User: A tryptophan sits on a strand of this site, near lysines, acidic residues and tyrosines. The target is an ARD/ARD' family protein from Staphylococcus, and the binder is a nanobody, numbered sequentially along its chain.

Target: MKLYYYNRKKETDNLNLISKILSEYGINSGKFDLKKTEYSVLDNSLPENTRIDLMDSYKNLERNFSNLNGFRRDLVILTKDFKYTNFILDKFSPIHFHFENEYWYLLDGKCEFGFLLNDGNKILVTLEKGEFLQVPECAWQWFDLTEDKNMAAIRYFYKTEKSPTKIEIDIG

Starting nanobody: QVQLVESGGGLVQAEGSLRLSCLVSGDTFDTSILGWYRQAPGKQREFVARIYGDGTAYYADSVRGRFTISKDNSKKTLYLQMGSLQPEDTAVYYCRLYDSGGYWGQGTQVTVSS

Predicted starting complex, target first:
Amino acid sequence: MKLYYYNRKKETDNLNLISKILSEYGINSGKFDLKKTEYSVLDNSLPENTRIDLMDSYKNLERNFSNLNGFRRDLVILTKDFKYTNFILDKFSPIHFHFENEYWYLLDGKCEFGFLLNDGNKILVTLEKGEFLQVPECAWQWFDLTEDKNMAAIRYFYKTEKSPTKIEIDIG
Amino acid sequence: QVQLVESGGGLVQAEGSLRLSCLVSGDTFDTSILGWYRQAPGKQREFVARIYGDGTAYYADSVRGRFTISKDNSKKTLYLQMGSLQPEDTAVYYCRLYDSGGYWGQGTQVTVSS
């Protein structure tokens, strides 16, 4: 995991420091144990039953969310050869926010989360294989892939009682 | 708002050189992460290089050692110095700003002939 601090032009890869900084903004992060598979999790052609079995193999993580309001899960696989990857990136790379809380558990690859923090500071978090990141409800964010343009993640969603309609805003 | 304008594309022979420029409007140039991407015909857009606010640079494996990303904060201009160009470098080259979202230029065509 890397954290780039825009306002200071500075990055760190110290996981304990990153976790401490993010937690002060209400953003949880950490590591988790990867399950071994006989197939690549970066394969966009995985059958639906295989996708379900993959998600079910992480039941120990799912229990943290499965009894929360509005719980749902999905599996996201984005690769350079997938025909919808650029469409998805063009949609989520502008600044936006969600009314749901999200947890991203990266099974393989890398991705980037930008945050506009409540104190006006901006950060970029690089999420890597075997790491998780909370994306809090109502956090101003942008999303992209790294230079390798591949990732696979399990996502867990839950809502609070005040989860309103999603709004996207361009901060120019 | 933020606008990005690429220039410096053209036709060049193999083993030749080009320098791309990207003029960036806006007040976050100095602190932002800036990058170059390219799209060859029939392919998806791919990463070429990026530069962080402190000047740290990263490159795709396919261009490392041949291309150099740089910036001039006073001119608000991003550069890509391309050397040892090959026909597979033929693409539309886009500049990008990673500040509060994804801002892209319109692109500049680079064509490398054998």
């Amino acid at each position: 995991m890397k954290l780039y601090y825009y306002n200071r032009k500075k990055e760190t890869d110290n996981l304990n420091l990153i976790s401490k900084i993010l937690s002060e903004y209400g953003i949880n992060s950490g590591k988790f144990d990867l399950k071994k598979t006989e197939y690549s999790v970066l394969d966009n052609s995985l059958p639906e039953n295989t996708r379900i079995d993959l998600m079910d193999s992480y039941k120990n993580l799912e229990r943290n969310f499965s009894n929360l309001n509005g719980f749902r899960r999905d599996l996201v696989i984005l690769t350079k050869d997938f025909k919808y990857t650029n469409f998805i990136l063009d949609k989520f790379s502008p600044i936006h926010f969600h009314f749901e809380n999200e947890y991203w558990y990266l099974l393989d690859g890398k991705c980037e989360f930008g945050f506009l923090l409540n104190d006006g500071n901006k950060i970029l978090v690089t999420l890597e294989k075997g790491e998780f990141l909370q994306v809090p409800e109502c956090a101003w964010q942008w999303f992209d892939l790294t230079e390798d343009k591949n990732m696979a993640a399990i996502r867990y969603f839950y809502k609070t009682e005040k989860s309103p309609t999603k709004i996207e805003i361009d901060i120019g | 708002q933020v606008q990005l304008v690429e220039s410096g594309g053209g036709l060049v022979q193999a083993e030749g050189s080009l320098r791309l420029s990207c003029l960036v409007s806006g007040d976050t140039f100095d602190t932002s992460i800036l990058g170059w991407y390219r799209q060859a015909p029939g392919k998806q857009r791919e990463f070429v290089a990026r530069i962080y606010g402190d000047g740290t640079a990263y490159y795709a494996d396919s261009v490392r050692g041949r291309f150099t990303i740089s910036k001039d904060n006073s001119k608000k201009t991003l550069y890509l110095q391309m050397g040892s160009l090959q026909p597979e470098d033929t693409a539309v080259y886009y500049c990008r700003l990673y500040d509060s979202g994804g801002y892209w230029g319109q692109g500049t065509q680079v064509t490398v002939s054998s």

Reply: The structures and binding effects here are a model's presumably reasonable guesses, not measurements. Each step mutates the nanobody and is compared with the parent sequence, the best design so far.

User: Would glycine 53 to lysine, in CDR2, bind better or worse?

Reply: Far worse, by prediction. The Gly53 backbone hydrogen-bonds to target Tyr4, whereas the variant has no reliable docked position. A long side chain may not fit there.

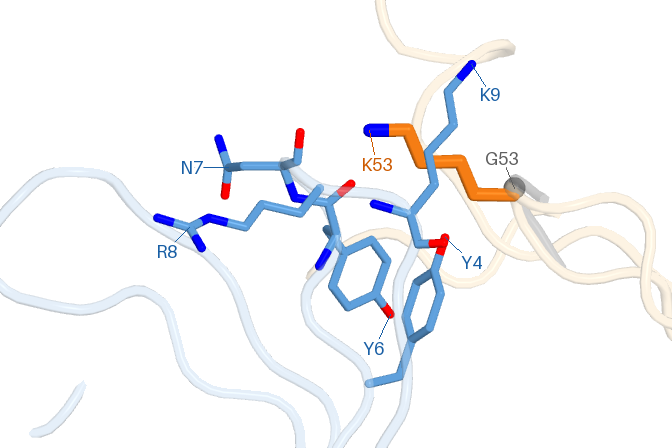
Glycine 53 to lysine, overlaid on the parent's pose near target Tyr4 and Lys9, with old side chains gray, new ones orange and target residues blue. The close-ups each come from a single predicted structure, whose polar contacts are dashed; the description keeps to bonds found in a majority of the models.

User: Do threonine 28 to aspartate and aspartate 30 to serine in CDR1, with aspartate 54 to serine in CDR2, make a stronger or weaker binder?

Reply: A stronger one, as modelled. Asp28 gains a salt bridge with target Lys122. Ser30 hydrogen-bonds to target Lys9, which Asp30 only grazed, and Ser54 trades packing on Lys9 for a hydrogen bond to target Glu11. Removing an acid near that glutamate may help, though no mutation is isolated. All three enter the parent sequence.

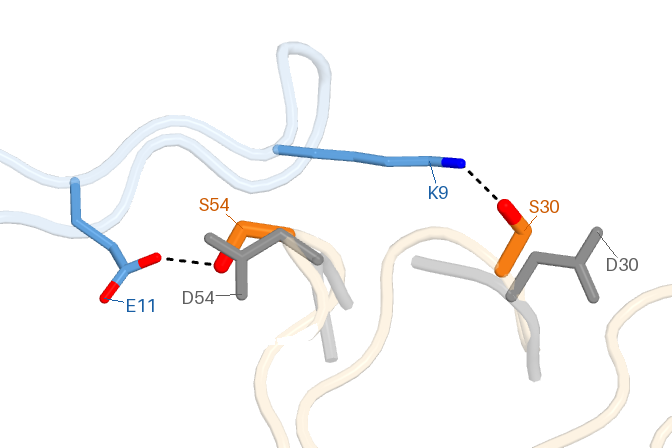
Aspartate 54 to serine and aspartate 30 to serine, beside target Lys9 and Glu11.

User: What would you expect from tyrosine 58 to threonine, in CDR2?

Reply: Probably no change in predicted binding. Tyr58's hydrogen bond to target Lys2 goes, and threonine merely brushes target Glu147, so that bond seems dispensable. The parent sequence stays.

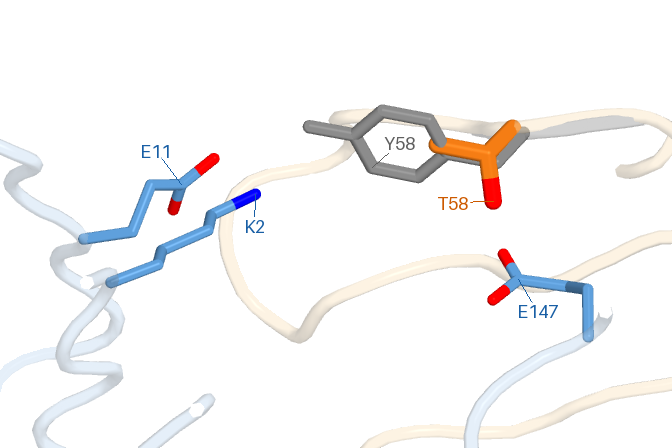
Tyrosine 58 to threonine, with target Lys2, Glu11 and Glu147.

User: What is the net effect of pairing that mutation with isoleucine 33 to valine, in CDR1?

Reply: A predicted gain, and both are kept. Valine still packs against target Tyr4 and Tyr6 but leaves Leu124. In CDR3, Asp99 gains a hydrogen bond to target Tyr6, and Ser100 a backbone bond to target Ile95. Since Thr58 alone is neutral, valine probably makes the difference, perhaps by letting the loops settle.

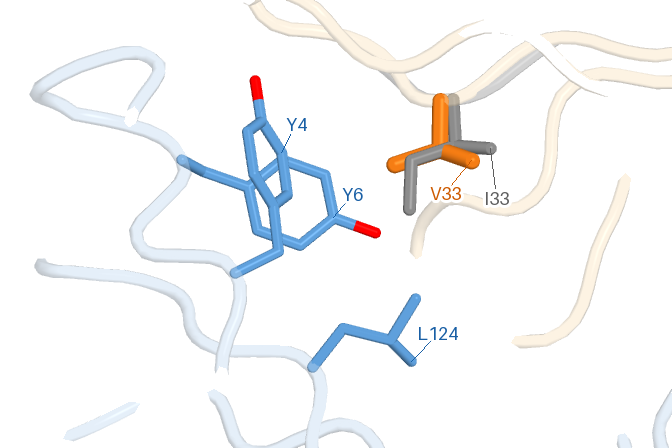
Isoleucine 33 to valine, with target Tyr4, Tyr6 and Leu124.

User: Would serine 100 to tyrosine, in CDR3, bind less well?

Reply: No, it is predicted to bind better, and it joins the parent sequence. Tyrosine keeps serine's backbone bond and packing with target Ile95, adds packing against Lys122, Trp142 and Ile171, and hydrogen-bonds to Lys122. A large ring with a polar tip seems suited to this mostly greasy patch.

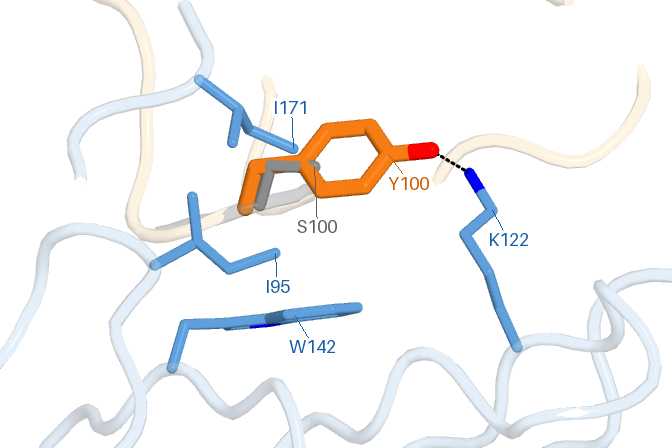
Serine 100 to tyrosine, among target Ile95, Lys122, Trp142 and Ile171.

User: Are serine 30 to aspartate, tyrosine 98 to arginine and tyrosine 100 to leucine bad news together?

Reply: Yes, predicted binding suffers. In CDR3, Arg98 forms salt bridges with target Glu112 and Asp144, where tyrosine made little contact. But Leu100 loses the hydrogen bonds to target Ile95 and Lys122, and Asp30 loses the one to Lys9. These losses may outweigh the new charge pairs.

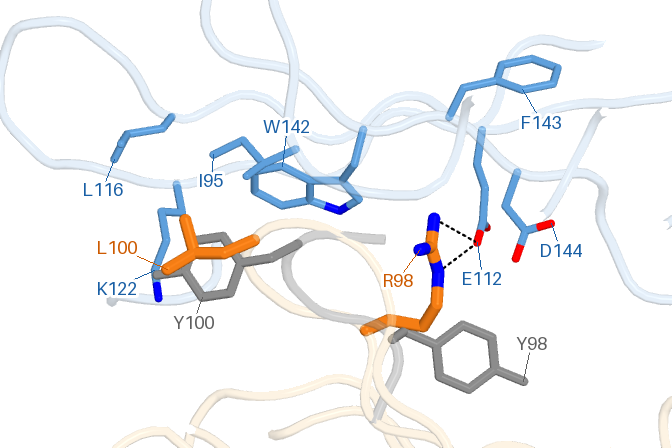
Tyrosine 100 to leucine and tyrosine 98 to arginine, with target Ile95, Glu112, Trp142 and Asp144.

User: Would valine 33 to glutamate, with arginine 50 to lysine in CDR2, bind better or worse?

Reply: Far worse in the prediction, with no dependable pose. Glutamate puts a charge where valine packed against target Tyr4 and Tyr6, and lysine may not reproduce Arg50's salt bridge with target Glu112. Either could be responsible.

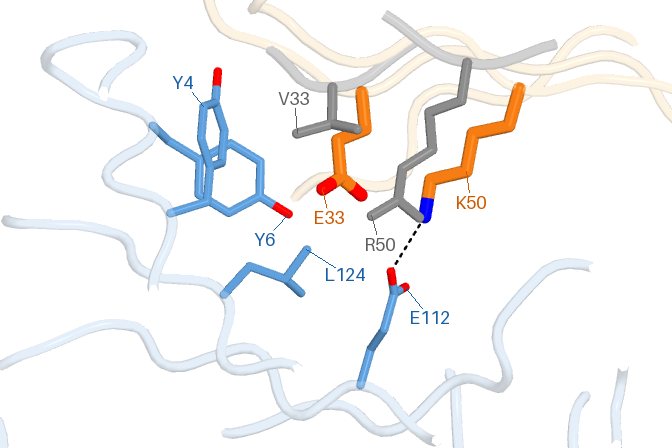
Valine 33 to glutamate and arginine 50 to lysine, with target Tyr4, Tyr6 and Glu112.

User: Is serine 32 to arginine in CDR1, plus aspartate 99 to glutamate, stronger or weaker?

Reply: Weaker, as computed. Residue 32 hardly meets the target either way. Glu99 keeps the salt bridge with target Lys122 but loses the hydrogen bond to Tyr6, possibly through its extra length. Ser30 also lets go of target Lys9.

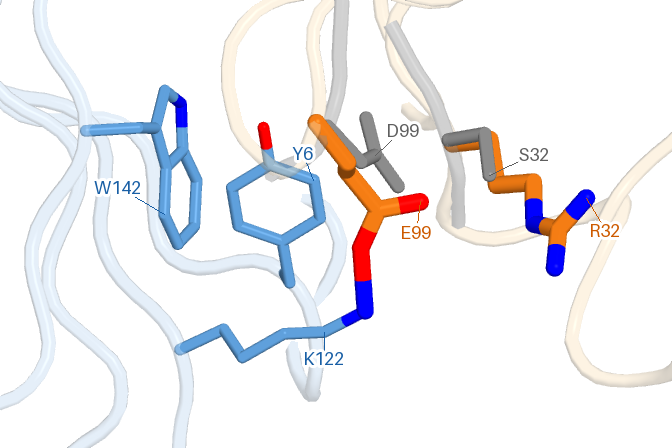
Aspartate 99 to glutamate and serine 32 to arginine, with target Tyr6, Lys122 and Trp142.

User: What would you expect from arginine 96 to leucine, aspartate 99 to glutamate and tyrosine 100 to glycine, all in CDR3?

Reply: A large predicted weakening. Leu96 loses the salt bridge with target Asp144, Glu99 leaves target Tyr6, and Gly100 has no ring to cover target Ile95 and Trp142. The blame cannot be divided.

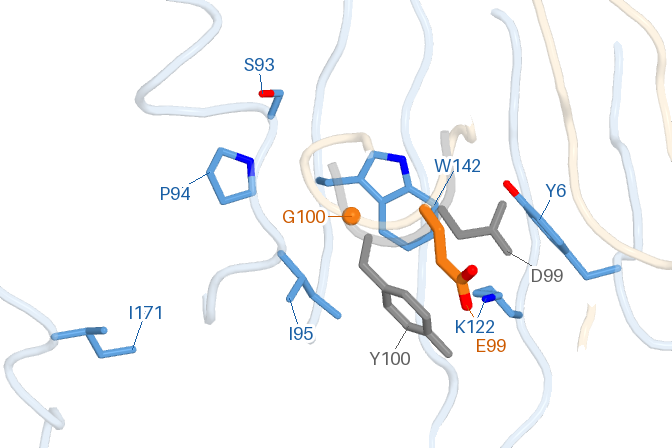
Tyrosine 100 to glycine and aspartate 99 to glutamate, with target Tyr6, Ile95, Lys122 and Trp142.

User: What is the net effect of threonine 31 to alanine in CDR1, tyrosine 98 to arginine and tyrosine 100 to leucine?

Reply: A predicted loss. Ala31 keeps its backbone bond to target Tyr4 but stops packing against Tyr6. Arg98 again pairs with both target acids, while Leu100 gives up target Ile95, Ile171 and the hydrogen bond to Lys122.

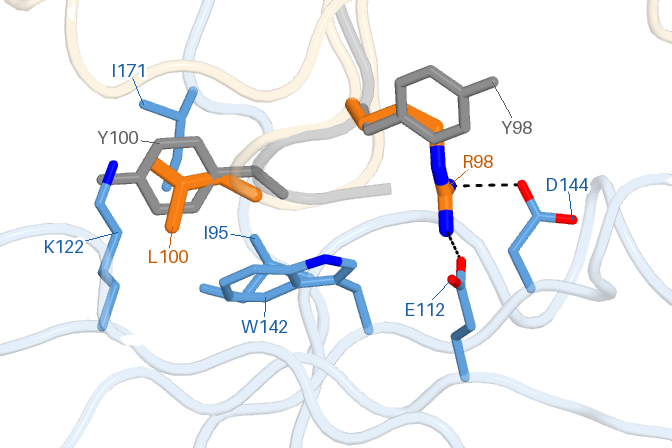
Tyrosine 100 to leucine and tyrosine 98 to arginine, with target Glu112, Lys122, Trp142 and Asp144.

User: Would serine 30 to glutamate, threonine 56 to lysine in CDR2 and tyrosine 98 to tryptophan bind less well?

Reply: No, about as well, by prediction. Glu30 forms a salt bridge with target Lys9, and Trp98 hydrogen-bonds to target Trp142 and Asp144, but Lys56 loses threonine's bond to target Glu11. These may cancel, and none is kept.

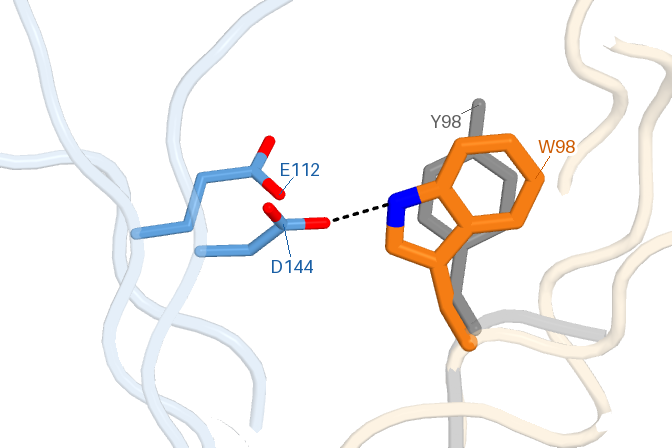
Tyrosine 98 to tryptophan, with target Glu112 and Asp144.

User: Is glycine 101 to proline, in CDR3, bad news?

Reply: Yes, predicted binding falls sharply. Glycine only skims the target, yet with proline, Tyr100 loses its backbone bond to target Ile95 and Asp99 its bond to Tyr6. Proline's rigid ring probably distorts the loop.

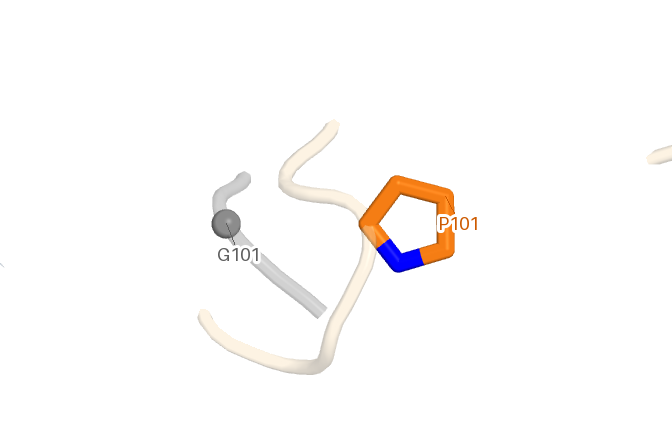
Glycine 101 to proline, with the old binder overlaid on the new pose and no target residue near enough to draw.

User: Would aspartate 99 to valine bind better or worse?

Reply: Worse, as modelled. Valine packs against target Tyr6, Lys122 and Trp142, but cannot make aspartate's hydrogen bond or salt bridge. Tyr100 also loses its bond to target Lys122. Greasy contact seems a poor substitute here.

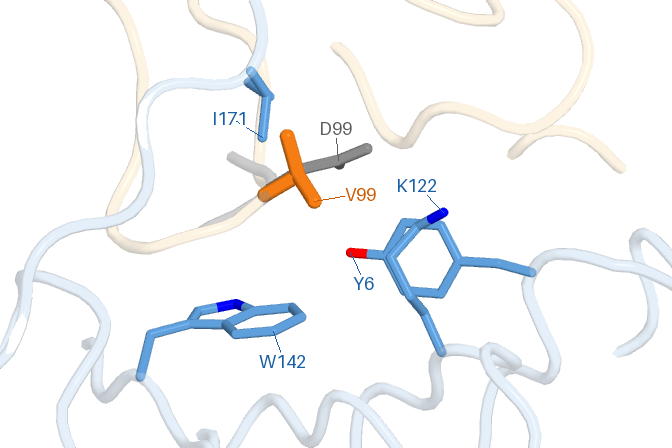
Aspartate 99 to valine, with target Tyr6, Lys122 and Trp142.

User: Do serine 30 to aspartate, threonine 31 to aspartate and tyrosine 100 to serine make a stronger or weaker binder?

Reply: A much weaker one, by prediction. Asp31 keeps threonine's contacts, but Asp30 loses the bond to target Lys9, and Ser100 no longer reaches target Lys122 or Ile171. The earlier gain from tyrosine suggests its removal explains part of this.

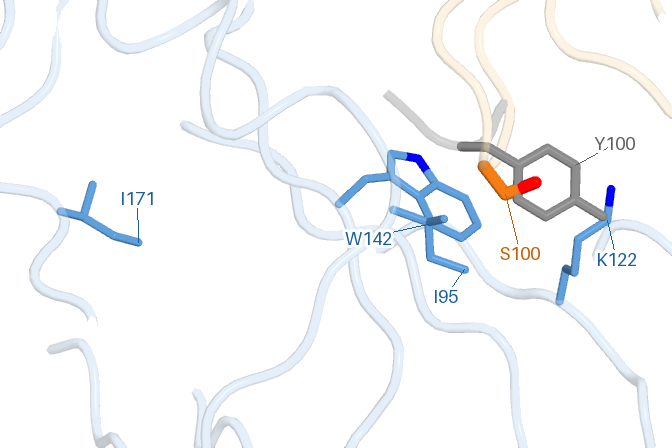
Tyrosine 100 to serine, with target Ile95, Lys122, Trp142 and Ile171.

User: What would you expect from tyrosine 52 to glutamate, in CDR2?

Reply: Weaker predicted binding. The ring packed against target Tyr4 and Glu11. Glutamate gains a salt bridge with target Lys2 but sits near the like charge of Glu11, and repulsion plus lost packing probably costs more.

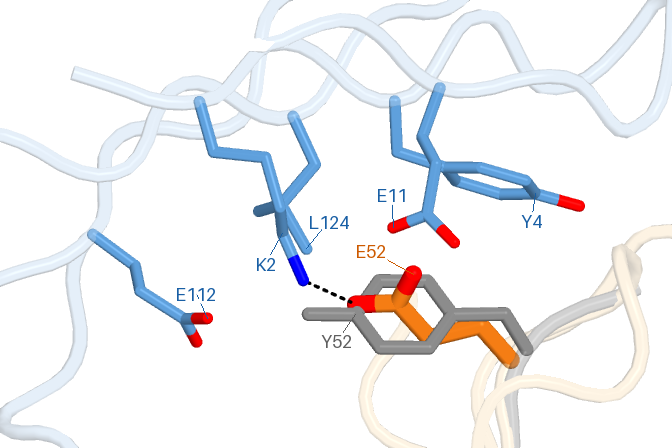
Tyrosine 52 to glutamate, with target Lys2, Tyr4 and Glu11.

User: What is the net effect of threonine 31 to isoleucine and serine 54 to isoleucine?

Reply: A computed loss. Both add packing, Ile31 against target Asn7 and Ile54 against target Tyr4, Lys9 and Glu11. However, hydrogen bonds from binder positions 30, 54 and 99 disappear. This polar edge may prefer small hydroxyl side chains.

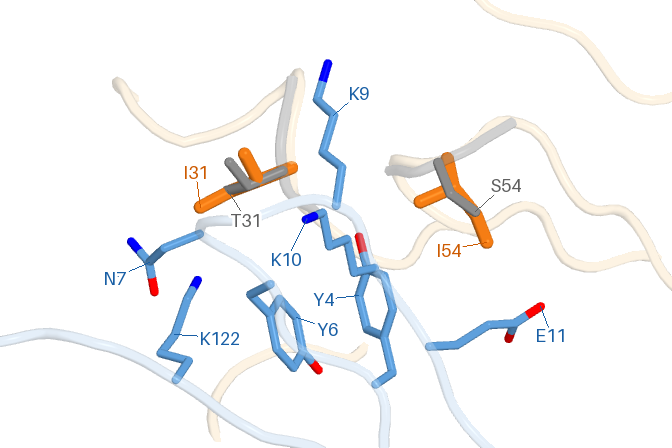
Threonine 31 to isoleucine and serine 54 to isoleucine, with target Tyr4, Asn7, Lys9 and Glu11.

User: Would tyrosine 103 to phenylalanine, in CDR3, bind less well?

Reply: No, about as well, as predicted. Tyrosine just brushes target Gly172, while phenylalanine rests against Ile171. The hydroxyl seems unimportant, and the parent sequence stays.

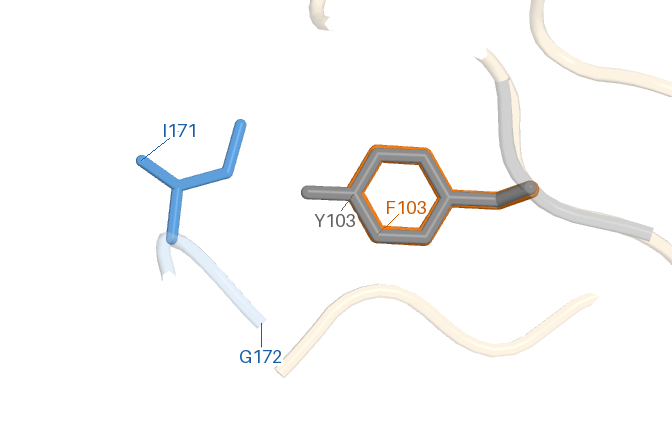
Tyrosine 103 to phenylalanine, with target Ile171 and Gly172.

User: Which design is best overall?

Reply: The one carrying Asp28, Ser30, Val33, Ser54, Thr58 and Tyr100. It is predicted to bind far better than the start, with a confidently modelled interface.

Final nanobody: QVQLVESGGGLVQAEGSLRLSCLVSGDDFSTSVLGWYRQAPGKQREFVARIYGSGTATYADSVRGRFTISKDNSKKTLYLQMGSLQPEDTAVYYCRLYDYGGYWGQGTQVTVSS

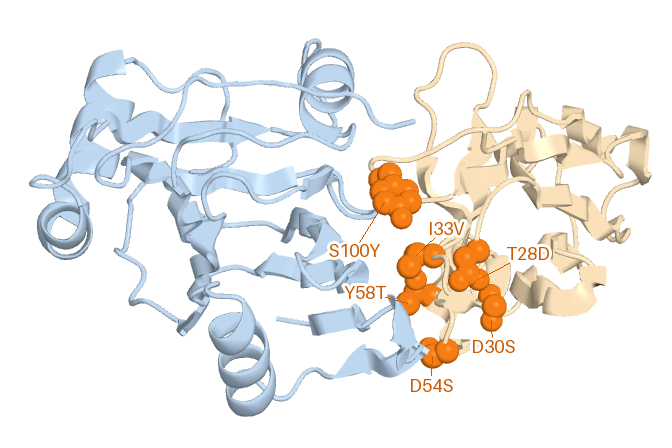
The final complex, with the target pale blue, the binder pale orange and side chains that differ from the start as orange spheres.

User: What does this target want from a binder?

Reply: In CDR3, the predictions favor tyrosine at 100 against target Ile95, Lys122, Trp142 and Ile171, aspartate at 99 linking target Tyr6 and Lys122, and glycine at 101. Around target Tyr4 and Tyr6, they favor compact Val33, aromatic Tyr52 and Gly53. Small hydroxyl side chains at binder positions 30, 31, 54 and 56 suit the edge by target Lys9 and Glu11. Binder Arg50 and Arg96 pair with target Glu112 and Asp144, though neither is tested alone, while positions 58 and 103 tolerate the substitutions tried.

The predictions argue against bulk at 53, proline at 101, an acid at 52, a smaller side chain at 100, and trading hydrogen bonds for greasy contact.